The starting design was a nanobody (VHH) of 126 residues, modelled against a bacterial GIY-YIG domain-containing protein. It sat with CDR2 across the target's strands and an adjoining helix, while CDR3 reached along a strand to the loop preceding that helix. All structures and changes in binding described here were computational predictions rather than experimental observations.

Target sequence: MYFTYILYSLINNQYYIGCTNNLNDRIKRHNSGKVRSTKSYKPWKLVYKEAYNTLSEARKRESQIKSWHKRATIEKLINGLIV

Starting nanobody: QVQLVESGGGLVQPGGSLRLSCAASGSTFRPVASGWYRQAPGKQRELVAHILSFGLAFYADSVKGRFTISRDNAKNTVYLQMNSLKPEDTAVYYCNESREDSDDSDYRLGPYYDSWGQGTQVTVSS

Modelled complex:
Amino acid sequence: MYFTYILYSLINNQYYIGCTNNLNDRIKRHNSGKVRSTKSYKPWKLVYKEAYNTLSEARKRESQIKSWHKRATIEKLINGLIV
Amino acid sequence: QVQLVESGGGLVQPGGSLRLSCAASGSTFRPVASGWYRQAPGKQRELVAHILSFGLAFYADSVKGRFTISRDNAKNTVYLQMNSLKPEDTAVYYCNESREDSDDSDYRLGPYYDSWGQGTQVTVSS
């Protein structure tokens, strides 16, 4: 089982979009400072996830969501207003 | 620059309730997130509650189930409803708000505007 996920930084209001096969472990790594791109703005909260059977599907969704760029569009996904 | 004005603090007995308000004025920038922080004498400021502009809220473990943050966008005001107050809730409570200049901002960008109120005292004592 693979996940496409979105984290929110309580420190600076950034979102981080990623995918993983072990969501709990990955979130712990972000919050323990083991991920360079996110260590400066911990703590991070999980605000969205989607499950996929394959890594390829999860990465395709990750890339799609990243391609939106806009904070407002990401927030509509989180709030259930778009797919 | 947005101006934030807190109100609603005071003296209350243990088990009592208070509702803090934080009214924002003076900015055309869009709210992104709002929060309440508190600082007791001799302690560092700590996050109490945080709410995103679309309503998703987060709480410190010490206040979960007792405090509720909410936002009235029409009034440009953030509230903290504080129930079942305890002596350890005694602190100066500050509101904080982050804003952006447009809805076109990138999700990867850091803080835009970060504003703080002057604080309101909450004292829980018999």

Numbering runs sequentially along each chain, without an antibody scheme. In CDR2, H50, L52, L56 and F58 covered a patch formed by target Y8, L10, K45 and V47, and F54 lay against the helix at E75, I78 and N79. In CDR3, Y107 paired its backbone with target Y15 and H69, while E100 and D104 formed salt bridges to target R71 and K70, respectively. Each candidate was built from, and compared with, the best design so far, termed the baseline.

## Candidate 1

With Y107F and R108K in CDR3, predicted affinity fell sharply. Y107 had nestled among target Y15, I17, K66, H69 and I74, and R108 had made a backbone hydrogen bond to target Q14. Both swaps were conservative, removing a hydroxyl and exchanging one positive group for another, yet the candidate could not be placed reliably. The old contacts offered no clear explanation.

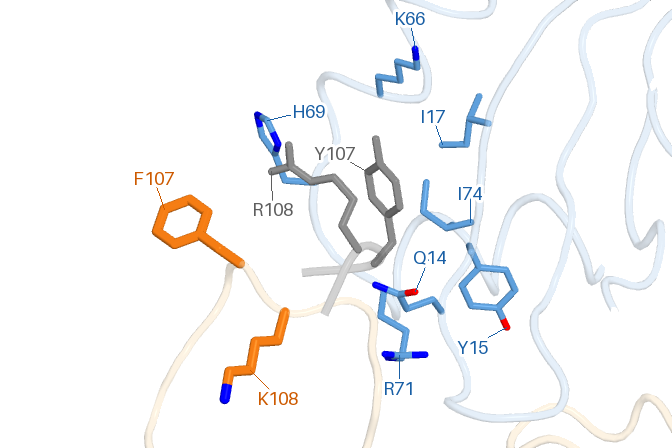
Y107F and R108K overlaid on the earlier pose near target Q14, Y15, K66 and H69, with old side chains gray, new ones orange and target residues blue. Throughout, dashed lines are the polar contacts of just the one model drawn; the discussion ignores those that don't recur across predictions.

## Candidate 2

Combining L52I, L56N and Y107L caused a large fall in predicted affinity. Binder L52 had rested against target Y8, and L56 against V47. The swaps altered branching at the first contact, made the second polar and removed the aromatic ring at 107. Any of these could have disturbed the fit, but no dependable pose emerged to distinguish them.

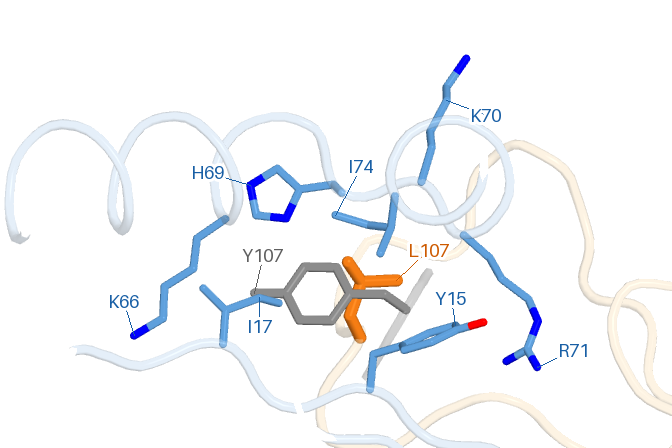
Y107L among target Y15, I17, K66, H69 and I74.

## Candidate 3

Predicted affinity fell steeply with L56V and D103W, and the binding mode became uncertain. Valine had less reach than the leucine that met target V47, while tryptophan put a bulky ring in place of a CDR3 acid that only grazed target A72. Either might have been responsible.

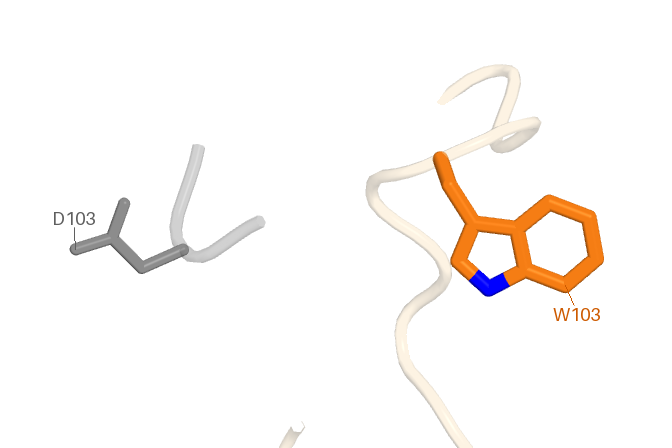
D103W overlaid on the earlier pose, with no target residue near enough to be drawn.

## Candidate 4

The pair H50F and S98L lowered predicted affinity greatly. H50 had touched target L10 and hydrogen-bonded to Y8, and S98 in CDR3 had hydrogen-bonded to target N13. Neither replacement side chain could form such bonds, and both were larger. Lost polarity or crowding was plausible, although the model settled on no reliable complex.

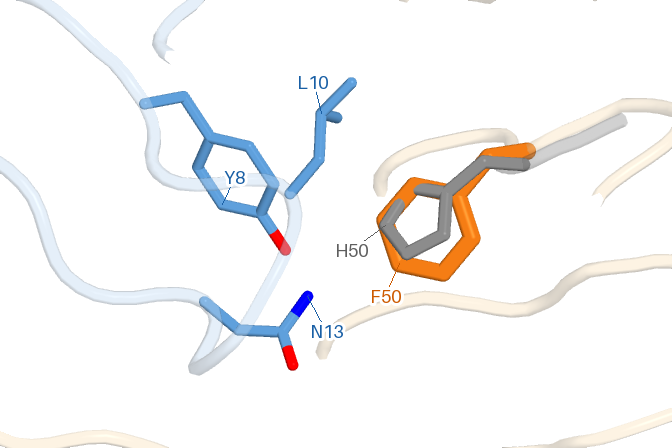
H50F beside target Y8, L10 and N13.

## Candidate 5

L52Y, F54L and S105N together brought a steep fall in predicted affinity, leaving no trustworthy pose. Tyrosine added bulk where L52 met target Y8, and leucine removed the flat ring lying against target E75, I78 and N79. S105 had bonded to target R71 through its backbone, which asparagine could in principle also do, so the CDR2 swaps were the more obvious suspects.

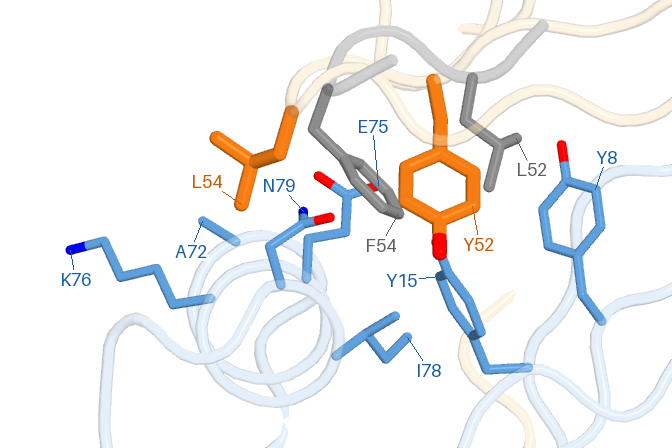
L52Y and F54L near target Y8, E75, I78 and N79.

## Candidate 6

With S105T and Y112I in CDR3, predicted affinity rose. T105 kept the backbone hydrogen bond to target R71. Y112 had only brushed that arginine, I112 made no lasting contact in this model, and binder F58 lost touch with target V47. The contacts did not explain the gain, though the branched side chains may have favored a suitable loop shape. Both swaps entered the baseline.

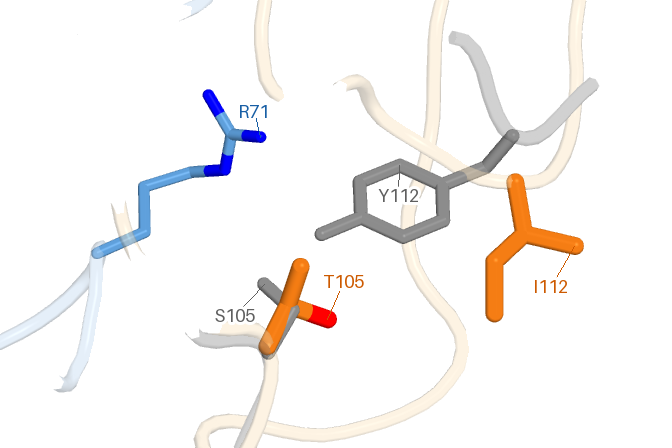
S105T and Y112I with target R71.

## Candidate 7

Introducing F54Y and D103I lowered predicted affinity sharply, and no reliable placement was found. The added hydroxyl at 54 may have fitted poorly against the target helix around I78. Alternatively, D103, which lightly touched target K70 and A72, may have occupied an exposed spot ill suited to hydrophobic isoleucine.

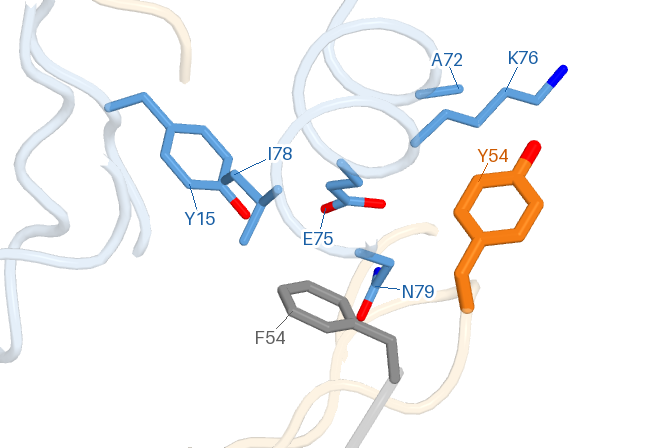
F54Y beside target E75, I78 and N79.

## Candidate 8

A large fall in predicted affinity followed F54K, S98N and P111W. Lysine placed a charge where a ring had covered target I78. S98 and P111 had both contacted target N13, and their larger replacements might have crowded it, with the loss of proline also loosening CDR3. Without a credible pose, these remained possibilities.

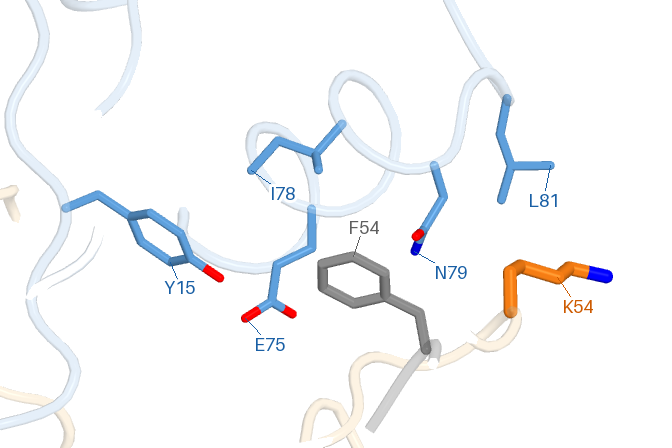
F54K near target Y15, E75, I78 and N79.

## Candidate 9

Predicted affinity rose with P31L in CDR1 and L109N and D114I in CDR3. Positions 31 and 114 had no persistent target contact before or after. The backbone hydrogen bond from L109 to target R71 gave way to a glancing contact from N109, and binder P111 stopped touching target N13. The gain thus had no evident source at the interface and may have reflected loop conformation. All three swaps were carried forward.

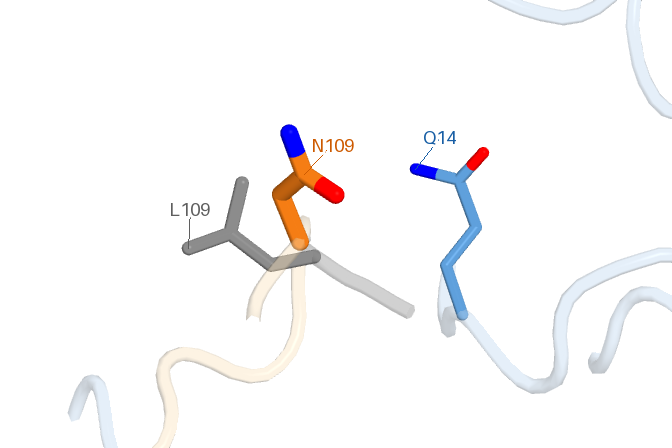
L109N with target Q14.

## Candidate 10

S98A and D101P raised predicted affinity. A98 traded serine's hydrogen bond to target N13 for simple packing, while position 101 stayed off the target. Binder V32 lost contact with N13, but E100 now lay closely against target R71, and the backbones of D106 and G110 gained hydrogen bonds to target R71 and Q14, respectively. Proline may have stiffened CDR3 in a useful shape, although its effect could not be separated from alanine's. The pair joined the baseline.

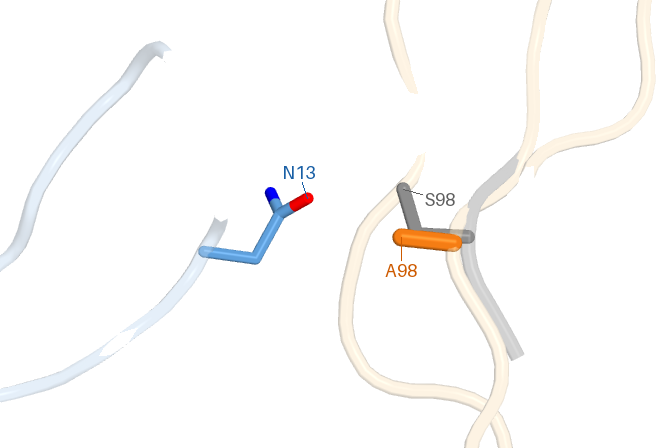
S98A next to target N13.

## Candidate 11

With L52K and Y107A, predicted affinity fell substantially. K52 stayed against target Y8, adding a hydrogen bond to it and a salt bridge to E75. A107 kept the backbone bonds to target Y15 and H69 but lost the ring's packing with Y15, I17, K66 and H69. Binder R108 also came close to the like-charged target K66. Any benefit of the new polar contacts seemed outweighed by the vacated pocket, that repulsion or the cost of confining a lysine.

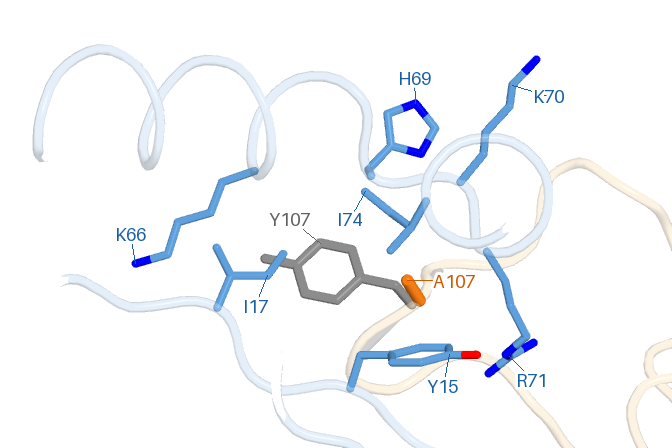
Y107A among target Y15, I17, K66, H69 and I74.

## Candidate 12

R30K and L56I left predicted affinity essentially unchanged, and the baseline was retained. In the baseline, R30 of CDR1 lay against target A72 and formed a salt bridge with E75, whereas K30 only skimmed both. I56 made lighter contact with target V47 than leucine had, and binder V32, D106 and I112 lost contacts with target R71. These interactions appeared to contribute little.

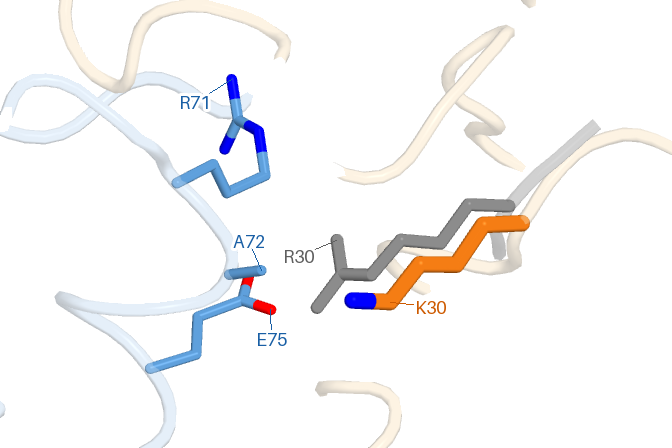
R30K near target R71, A72 and E75.

## Candidate 13

Predicted affinity fell markedly with F58E and D106E. F58 had covered target L10 and K45; E58 formed a salt bridge with K45 but abandoned L10, and the hydrogen bond between binder H50 and target Y8 disappeared. E106 preserved the backbone bond to target R71 and added contact with H69. The likelier cause was therefore the acid at 58, a poor cover for a largely nonpolar patch.

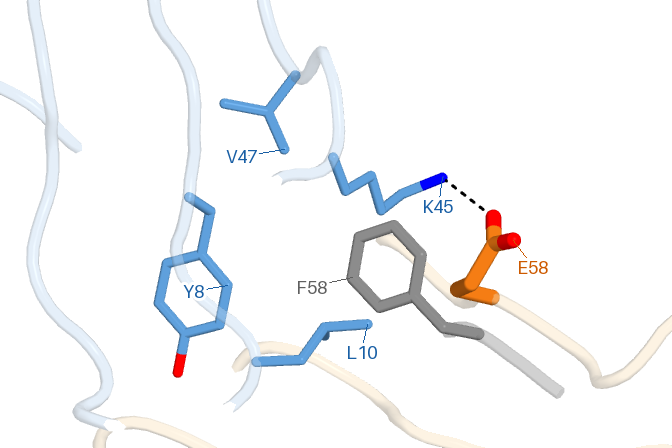
F58E against target Y8, L10, K45 and V47.

## Candidate 14

Pairing L52K with E100Q produced a large fall in predicted affinity. K52 again touched target Y8 and formed a salt bridge with E75, this time hydrogen-bonding to Y15. Neutral Q100 kept only a hydrogen bond to target R71, in place of glutamate's salt bridge and packing. Lost charge pairing may have mattered, but lysine at 52 could equally have been unfavorable in both candidates that carried it.

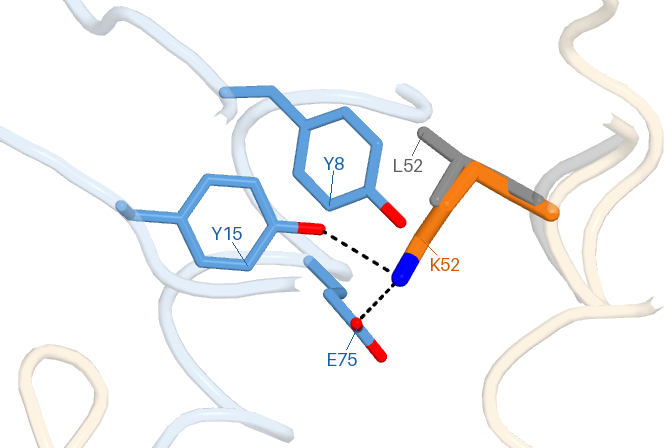
L52K near target Y8, Y15 and E75.

## Candidate 15

F54G and E100N lowered predicted affinity. Glycine gave up the ring's contacts with target E75 and I78 and scarcely reached N79, while the short, uncharged N100 only grazed target R71. Binder F58 also lost target L10, and D106 its bond to R71, although R108 regained a backbone bond to target Q14. Weaker packing on the helix and the missing salt bridge could each have contributed.

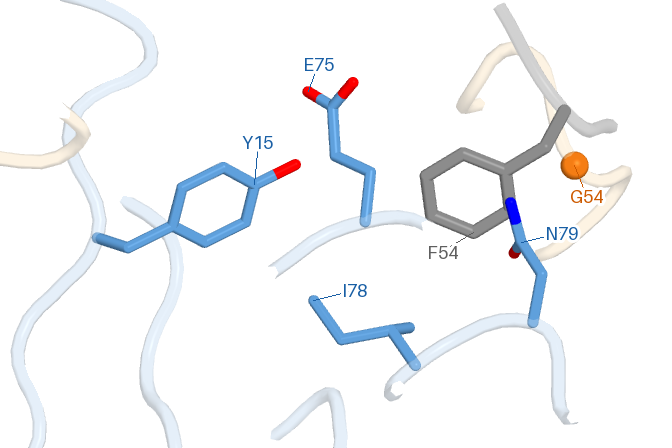
F54G beside target E75, I78 and N79.

## Candidate 16

With R30G and D103E, predicted affinity held about level, so neither swap was adopted. G30 lost the contacts with target A72 and E75, again suggesting that this salt bridge was dispensable. E103 kept its negative charge and its slight contact with target K70 and A72. Binder E100, D106 and Y107 each lost a contact with target R71 without evident cost.

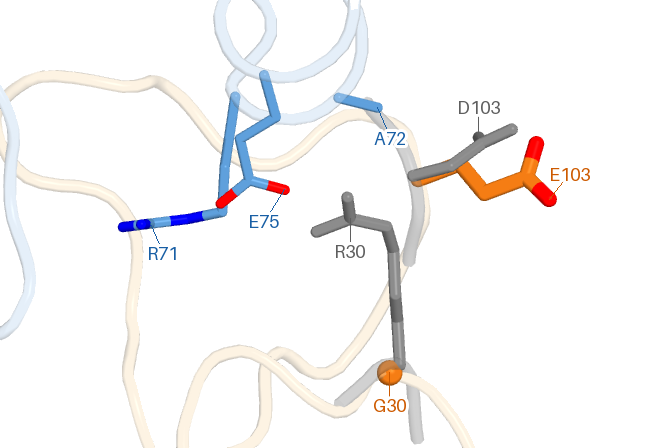
R30G and D103E near target R71, A72 and E75.

## Final design and target preferences

Candidate 10 was the best design overall, with a confidently modelled interface and predicted affinity far above that of the start. It carried P31L, S98A, D101P, S105T, L109N, Y112I and D114I.

Final nanobody: QVQLVESGGGLVQPGGSLRLSCAASGSTFRLVASGWYRQAPGKQRELVAHILSFGLAFYADSVKGRFTISRDNAKNTVYLQMNSLKPEDTAVYYCNEAREPSDDTDYRNGPIYISWGQGTQVTVSS

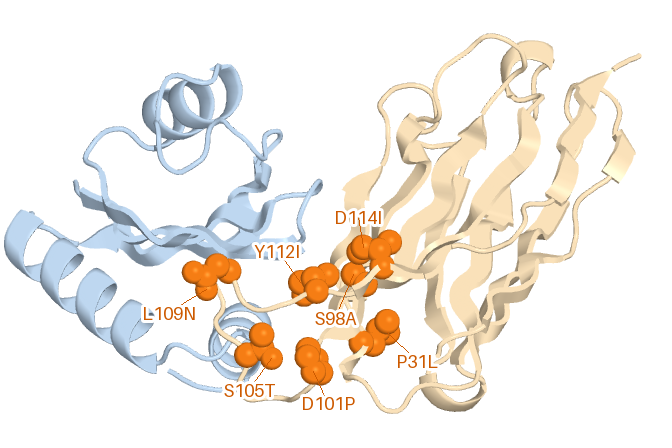
The final complex, with the target pale blue, the binder pale orange and side chains that differ from the start shown as orange spheres.

Because swaps always came in groups, preferences at single positions were inferences. The predictions favored leaving CDR2 intact: H50 hydrogen-bonding to target Y8, leucine at 52 against the same ring, leucine or isoleucine at 56 near V47, F54 on the helix around I78, and F58 over L10 and K45. In CDR3, they favored tyrosine at 107, filling the pocket between target Y15, I17, K66 and I74, and glutamate at 100, paired with R71. Small alanine at 98 suited target N13, and the backbone at 105, 106, 107 and 110 supplied hydrogen bonds.

Gains came from groups of swaps in and around CDR3, largely at positions with little side-chain contact, and position 30 tolerated change. The predictions argued against replacing the aromatic residues at 54, 58 or 107, even conservatively at 54 and 107, and against neutralizing E100, enlarging 98 or making 103 hydrophobic. They also disfavored trading nonpolar CDR2 contacts for charges: predicted affinity fell whenever this was tried, even where a new salt bridge formed.